A helical minibinder against an NTF2 fold protein

The binder covers a surface made of a helical stretch bearing tyrosines and polar side chains, a histidine on a strand, and loops that offer charges, a leucine and exposed backbone. This surface belongs to an NTF2 fold domain-containing protein from Alphaproteobacteria.

Target sequence: MVSIRCIIPLVILSSCQAPADYRYDGAESEPSKEMVETYKPAGGYVRTPEMAAKIAGIYGVEYYGQQTIDEQKPLLVSKAGTIWIVKGSFPDDPNLKGGVFEIRISAANGEVLGMIHGR

Starting binder, 90 residues: MVEDLIRLLERYYELIRVSEDPEGLANRFFDIFFEEVEKVLPEPVAFRLESAYNRYYLKKKDRGADPENIKAEFEEFYESALAILEAAAA

Here is the predicted structure of the unmutated complex.
């Protein structure tokens, strides 16, 4: 029965199709109004070294590629005042090139304050 | 120029593939290549190429420098570097 193929695959394909994670909805032309926050976490929105490492990973992968960032794991996280500092791990070998990935992230709001690599 | 780097990479890959001293040729290639990479390519592209070199170097350090290992590891570098450079040229 060829109609079994049309019915079953169509239903299965529809069920297997996930919606997109996001849609770009155009640029906004108005200046943002200041938001009135109903909750502000103590110590800012980037609350943990795990969050800082995740944010660092998103930017690192975007600019340097997944393989480059994977090779510098584990990422080393420290905090200086209100700034998360996330660095790659790098073997102590003078023949390696490029040095470590480093990104600095505001604990208050997740702003990328700087991103570099190398020495 | 990215195209000049691609031509250099392809020329040395062909030489290395058939060489009796692939390590010497690879070392010469890396010196010439990275001197130019660091001058002319954007920082993220250079970092990806440096990462590809580090994979080659670490595998060579781990597995030894006999000619067939060098040829195999340089081929992996070649494939990675070519993909990086072609994306940068687009």
């Amino acid at each position: 029965m060829v109609s079994i193929r049309c019915i079953i695959p169509l239903v299965i394909l529809s069920s297997c199709q996930a919606p997109a994670d996001y849609r770009y909805d155009g640029a906004e032309s108005e200046p943002s109004k200041e938001m009135v926050e109903t909750y502000k976490p103590a110590g800012g929105y980037v609350r943990t070294p795990e969050m800082a490492a995740k944010i660092a990973g998103i930017y690192g992968v975007e600019y340097y590629g997944q393989q480059t960032i994977d090779e510098q794991k584990p990422l080393l996280v420290s905090k200086a005042g209100t700034i998360w500092i996330v660095k790659g791990s790098f073997p102590d070998d003078p023949n390696l090139k490029g040095g470590v990935f480093e990104i600095r992230i505001s604990a208050a709001n997740g702003e990328v304050l700087g991103m570099i690599h190398g020495r | 120029m990215v195209e000049d780097l691609i031509r250099l990479l392809e020329r040395y890959y062909e030489l290395i593939r058939v060489s009796e001293d692939p390590e010497g040729l690879a070392n010469r290639f890396f010196d010439i290549f990275f001197e130019e990479v660091e001058k002319v390519l954007p920082e993220p592209v250079a970092f990806r190429l440096e990462s590809a070199y580090n994979r080659y170097y670490l595998k060579k350090k781990d597995r030894g420098a006999d000619p067939e290992n060098i040829k195999a590891e340089f081929e992996e570098f070649y494939e990675s570097a070519l993909a990086i450079l072609e994306a940068a040229a687009a």

All structures and changes in binding described here are computed predictions, unconfirmed by measurement.

The binder lays its third helix across the site. Its residues 43 to 48 gather around target Tyr64, the middle of the helix passes target Thr68 and Glu71, and its far end meets the target loop from Asp93 to Gly98. Each variant is compared with the working design, the best so far, which is initially the starting binder.

The Ser51→Pro/Lys61→Gln variant's predicted grip on the target is far looser than before. Binder Ser51 hydrogen-bonds to target Thr68, and binder Lys61 forms a salt bridge with target Asp93. Proline lacks a hydroxyl and disrupts helices, while glutamine lacks the charge. Either could matter, and the variant cannot be placed reliably on the target.

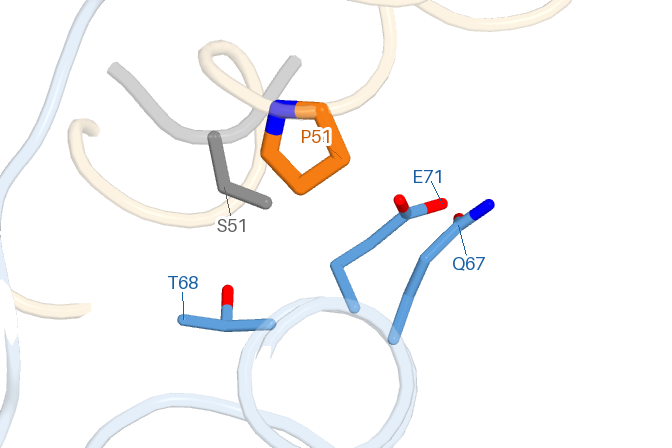
Ser51→Pro near target Gln67, Thr68 and Glu71, with the old side chain gray, the new one orange and target residues blue. The close-ups each come from a single predicted structure, whose polar contacts are dashed; the text follows the consensus of the predictions, so the two can differ.

The sequence containing Leu49→Phe/Tyr53→Phe is predicted to bind more loosely. Binder position 49 has no lasting target contact in either form, and Phe53 rests against target Lys97 as the tyrosine does. Elsewhere, binder Glu43 loses its hold on target Tyr64, and binder Phe47 leaves target Phe101. These distant changes cannot be assigned to either replacement alone.

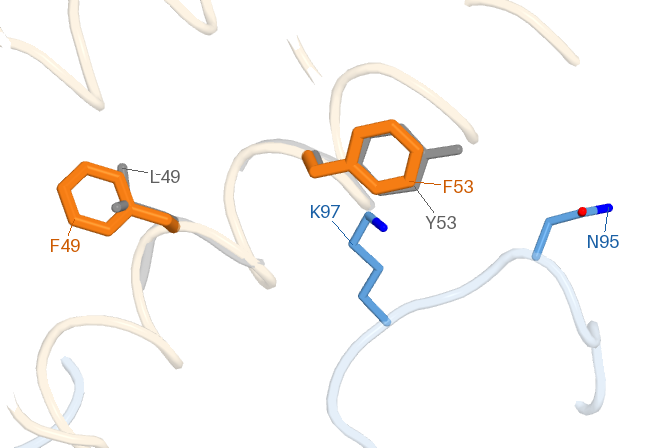
Leu49→Phe/Tyr53→Phe, with target Asn95 and Lys97.

For Ser51→Arg, the computed result is a large loss in binding, and no dependable docked arrangement emerges. The serine sits directly against target Thr68, in a space that probably cannot take a long, charged side chain.

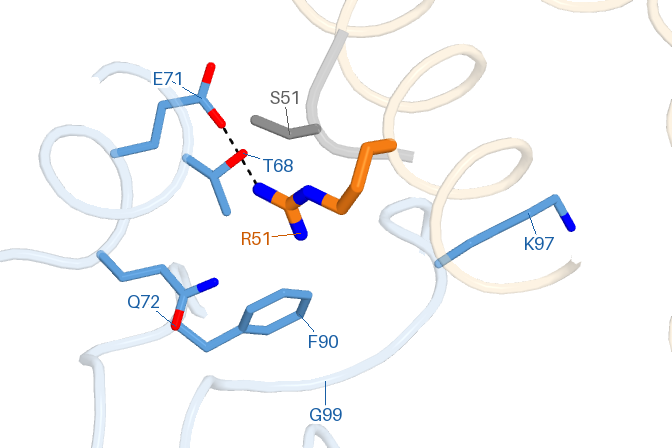
Ser51→Arg among target Thr68, Glu71, Gln72, Phe90, Lys97 and Gly99.

Under Asn54→Val, the modelled interface becomes much weaker, leaving the binder's position uncertain. Binder Asn54 lies against target Leu96 and hydrogen-bonds to the backbone of target Lys97. Valine's side chain cannot make that bond, which is a likely cause of the loss.

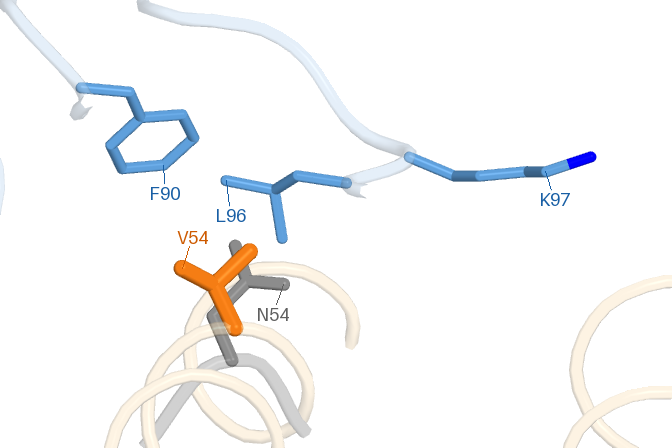
Asn54→Val beside target Phe90, Leu96 and Lys97.

The Phe47→Val variant's predicted grip is tighter than before. The phenylalanine touches target Tyr64, Thr68, Gly98, Phe101 and His117, whereas valine keeps only Tyr64 and His117. Binder Arg48 shifts its hydrogen bonding from the backbone of target Tyr64 to that of Glu62 and Tyr63. Binder Arg55 gains a hydrogen bond to target Gln67, while binder Glu43 loses target His117. The smaller side chain may let the helix settle more favorably. Val47 enters the working design.

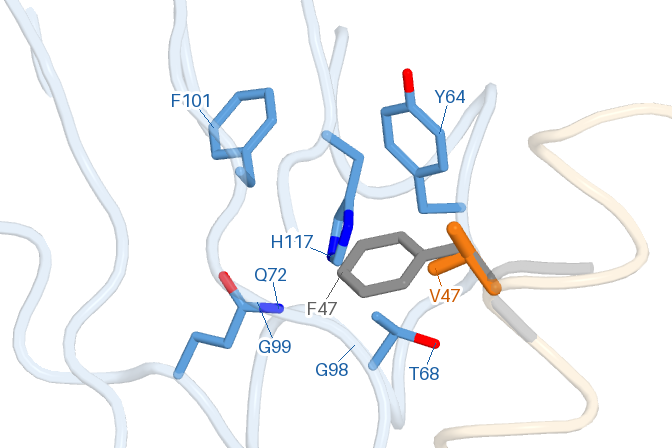
Phe47→Val with target Tyr64, Thr68, Gly98, Phe101 and His117 among its surroundings.

The sequence containing Ala87→Glu is expected to bind with about the same tightness. Neither side chain, on the binder's fourth helix, engages the target. A new contact between binder Val47 and target Arg119 brings no evident benefit, and the replacement is not kept.

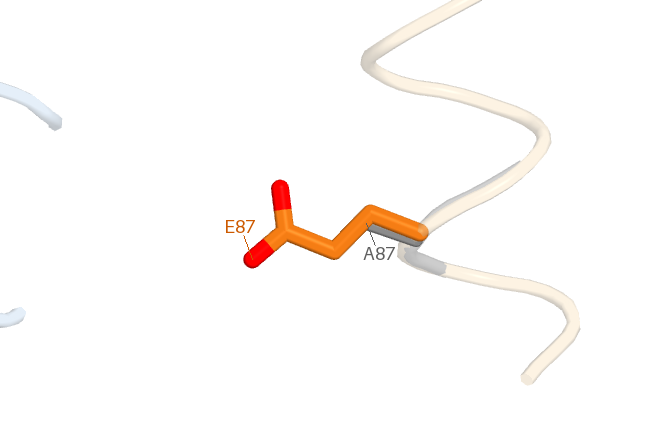
Ala87→Glu, with no target residue close enough to draw.

For Asn54→Ile, the computed result is a large loss in binding. Isoleucine preserves the contact with target Leu96 but not the hydrogen bond to the target Lys97 backbone, and binder Phe34, Glu50 and Tyr53 all lose touch with that lysine. A new salt bridge from binder Glu38 to target Arg119 does not compensate. The asparagine appears to hold the loop in place for its neighbors.

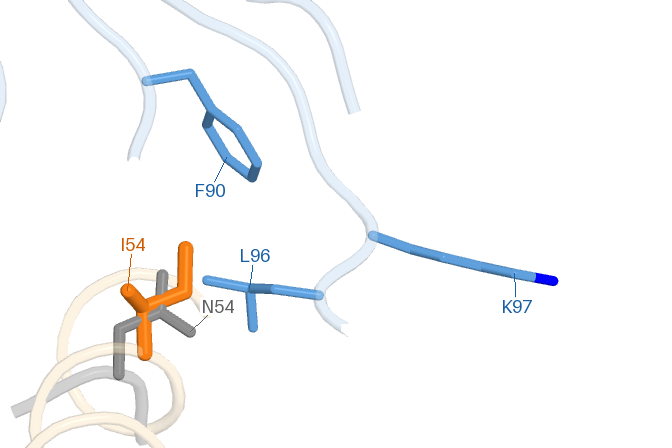
Asn54→Ile beside target Phe90, Leu96 and Lys97.

Under Asn54→Ser, the modelled interface becomes much weaker, with no trustworthy placement of the binder. Serine can form hydrogen bonds but is probably too short to reach the target Lys97 backbone. Taken with valine and isoleucine, this suggests that the position needs both the polarity and the reach of the amide.

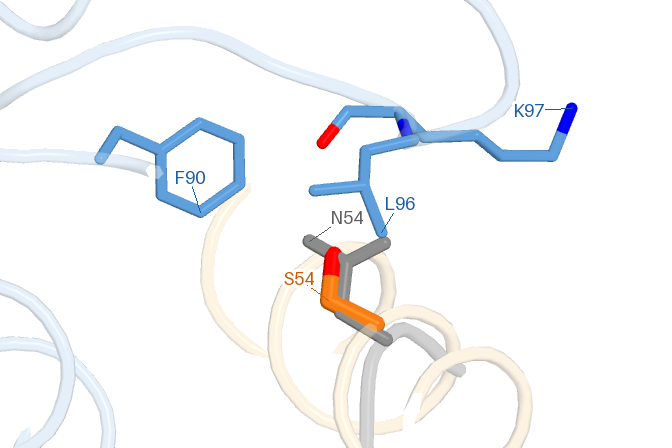
Asn54→Ser beside target Phe90, Leu96 and Lys97.

The Phe34→Met variant's predicted grip is looser than before. From the binder's second helix, both side chains touch target Lys97, so the contacts alone do not explain the difference. A flat, rigid ring may support the lysine better than a flexible chain does.

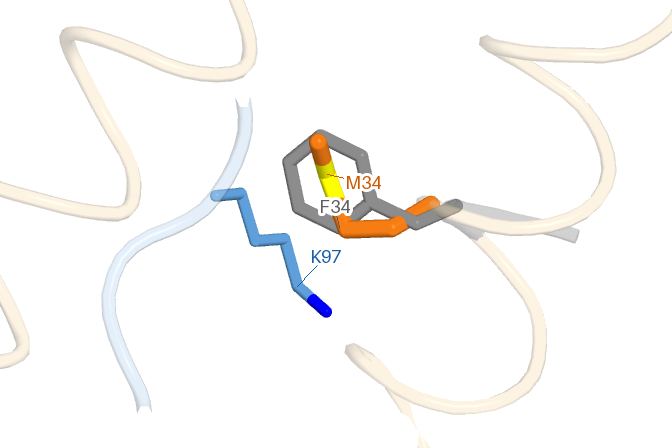
Phe34→Met next to target Lys97.

The sequence containing Arg48→Glu/Ser51→Arg is predicted to bind far more loosely. Glu48 gives up the arginine's hydrogen bonds to the backbone of target Glu62 and Tyr63 and only grazes target Tyr64. Arg51 stays against target Thr68 and forms a salt bridge with target Glu71, to which the serine now hydrogen-bonds. However, the binder shifts, and its Glu43 loses a hydrogen bond to target Tyr64. Arg51 alone was costly earlier, so the share due to Glu48 is unknown.

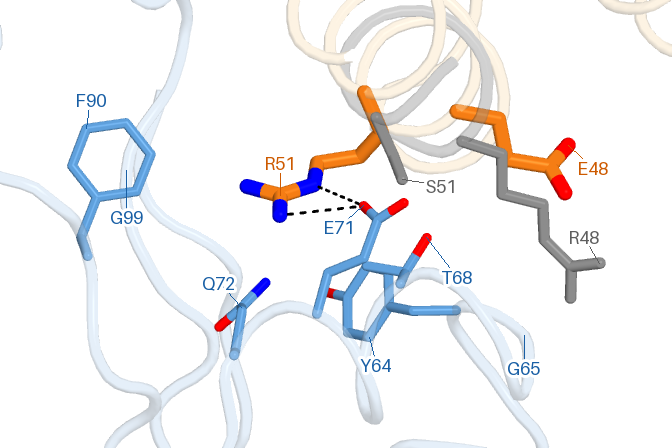
Arg48→Glu/Ser51→Arg near target residues including Tyr64, Gly65, Thr68 and Glu71.

For Phe34→Leu, the computed result is a loss in binding. Leucine still meets target Lys97, and binder Glu38 gains a salt bridge with target Arg119. Since methionine also falls short, the aromatic ring seems to supply something that hydrophobicity alone does not.

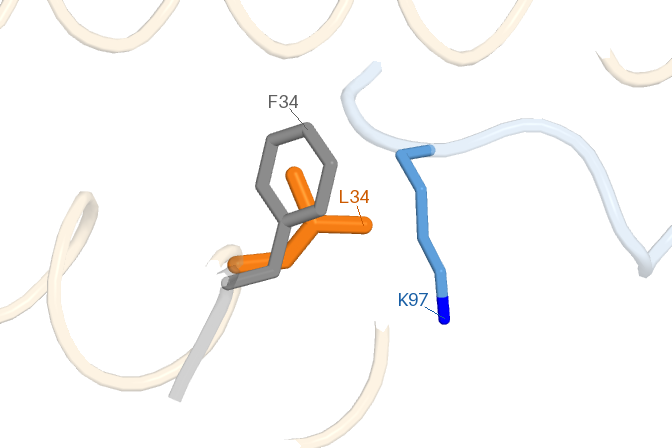
Phe34→Leu next to target Lys97.

Under Tyr57→Asn, the modelled interface becomes much weaker, and the binding arrangement is left in doubt. Binder Tyr57 lies against target Asp93, Asn95 and Leu96 and hydrogen-bonds to the first two. Asparagine is polar too, but probably lacks the length and broad face needed to span this loop.

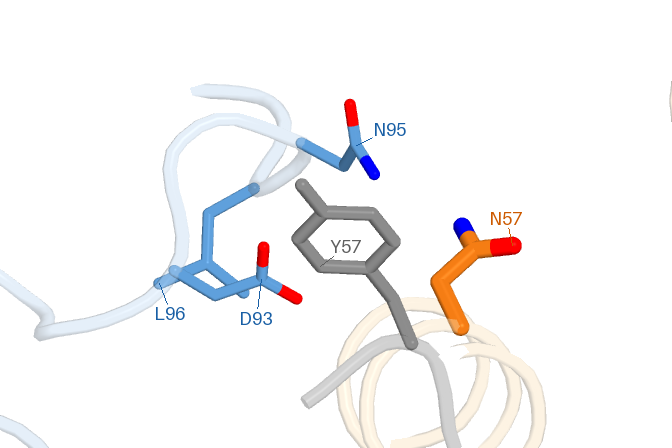
Tyr57→Asn facing target Asp93, Asn95 and Leu96.

The Arg55→Leu/Glu76→Ala variant's predicted grip is tighter than before. Leucine surrenders the arginine's salt bridge with target Glu71 and hydrogen bond to target Gln67, but still lies against Gln67. Binder Val47, Arg48 and Ser51 gain contacts with target Thr68, Gly65 and Gln67, respectively, although Arg48 loses its bond to the target Tyr63 backbone. Closer seating may outweigh the lost polar bonds. Position 76, on the binder's fourth helix, makes no lasting target contact, but alanine could help by stabilizing that helix. Neither replacement is tested alone, and both join the working design.

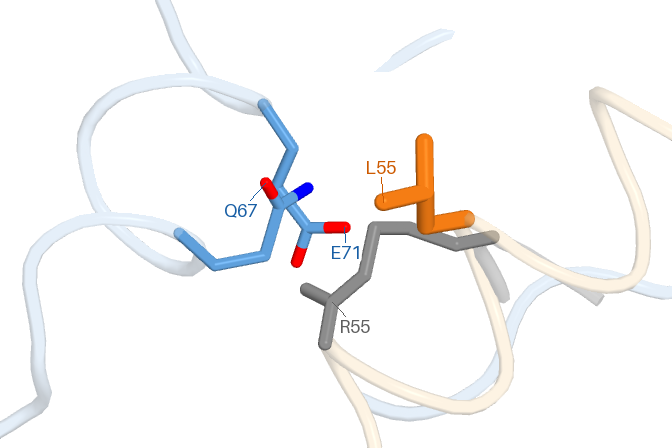
Arg55→Leu beside target Gln67 and Glu71.

The sequence containing Ala46→Ile is predicted to bind more tightly. Alanine here, on the binder's third helix, has no lasting target contact, and isoleucine just brushes target Arg119. So light a touch hardly explains the gain, though the added bulk may fill space at the rim of the interface. Ile46 is carried forward.

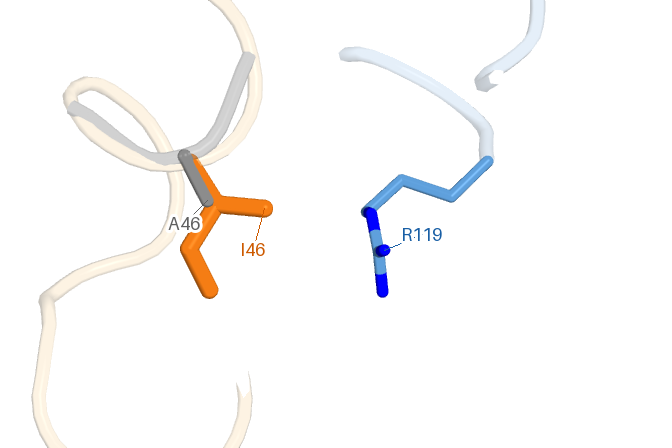
Ala46→Ile near target Arg119.

For Glu50→Lys, the computed result is a large loss in binding. Binder Glu50 lies against target Lys97 and, in the working design, forms a salt bridge with target Arg119. Lysine keeps the Lys97 contact, hydrogen-bonds to its backbone and reaches target Leu96, but loses the bridge. Placing a positive charge near two positive target residues probably costs more than the new contacts return.

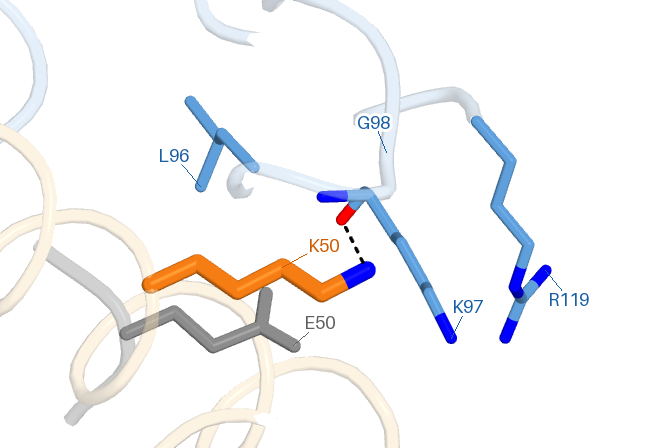
Glu50→Lys among target Leu96, Lys97, Gly98 and Arg119.

Under Lys59→Arg, the modelled interface becomes neither appreciably stronger nor weaker. The charge is conserved, and although the position is on the binder's third helix, neither side chain holds a target contact. Lys59 stays.

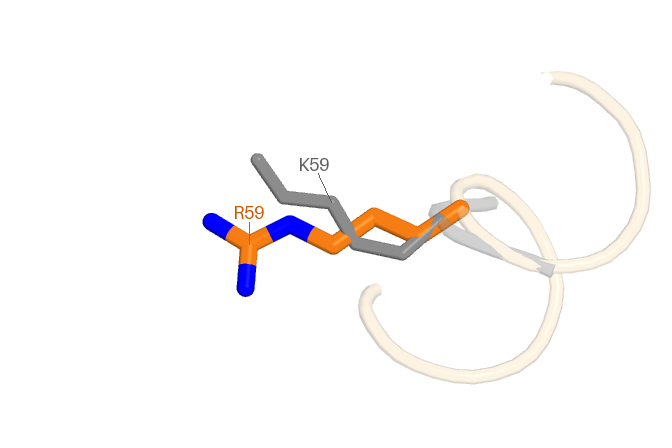
Lys59→Arg, with no target residue within drawing range.

The Leu15→Glu variant's predicted grip is about as tight as before. The chemical change is considerable, but it falls on the binder's first helix, where neither residue engages the target. Leu15 is retained.

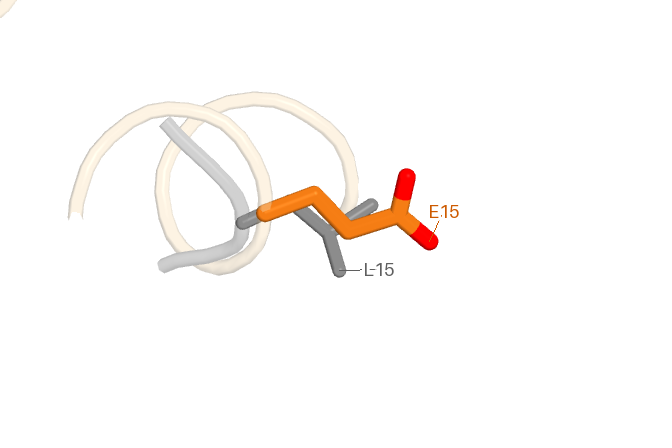
Leu15→Glu, with no target residue near enough to show.

The sequence containing Ala87→Glu, now built on the updated working design, is again expected to bind with essentially unchanged tightness. The position remains out of contact with the target, and the alanine stays.

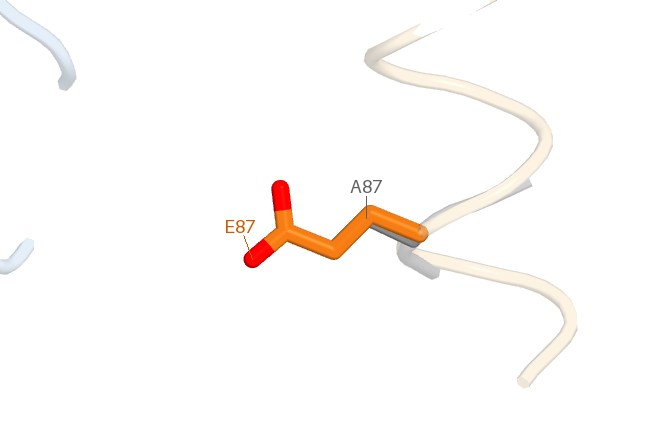
Ala87→Glu, with no target residue close enough to appear.

For Asp66→Ser, the computed result is near parity in binding with the working design. This binder loop position makes no lasting target contact with or without its charge, and the replacement is not adopted.

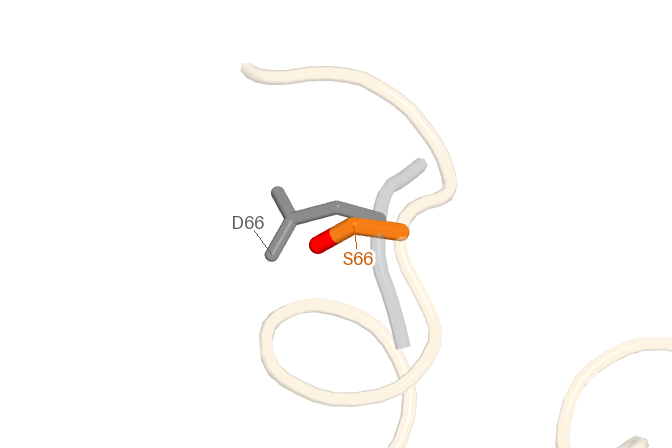
Asp66→Ser, with no target residue close enough to draw.

The best design overall carries Ala46→Ile/Phe47→Val/Arg55→Leu/Glu76→Ala. It is predicted to bind far better than the starting binder, and its interface is modelled with confidence.

Final binder: MVEDLIRLLERYYELIRVSEDPEGLANRFFDIFFEEVEKVLPEPVIVRLESAYNLYYLKKKDRGADPENIKAEFEAFYESALAILEAAAA

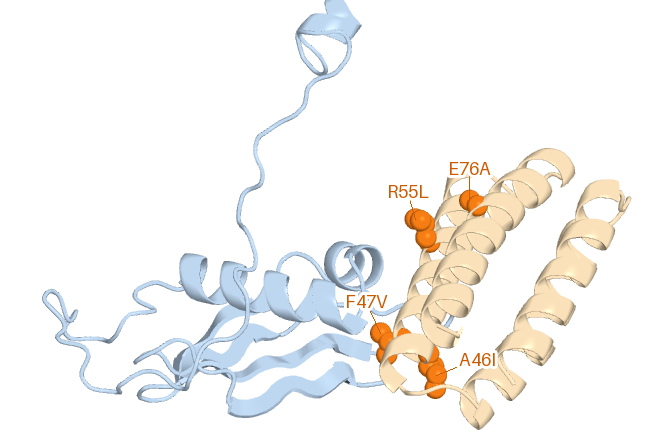
The whole final complex, with the target pale blue, the binder pale orange and side chains that differ from the start as orange spheres.

The predictions favor a binder that holds the target's loop with well-matched side chains. Binder position 54 needs asparagine to bond to the target Lys97 backbone, and in the final model it also reaches target Glu71. Position 57 favors tyrosine across target Asp93, Asn95 and Leu96, and position 34 an aromatic ring against target Lys97. Position 50 favors an acid facing target Arg119. Binder Glu38 and Lys61 add salt bridges to target Arg119 and Asp93, though their individual worth is untested.

Along the target's helical stretch, the predictions favor a close fit: valine over phenylalanine at binder position 47, a small serine at 51 against target Thr68, and Arg48 bonded to target backbone. Leucine at 55, accompanied by Ala76, and isoleucine at the rim position 46 are also favored. They disfavor a long side chain at 51, a positive charge at 50, a hydrophobic or shortened residue at 54, and loss of the ring at 34 or 57, even where a new salt bridge or hydrogen bond appears in exchange.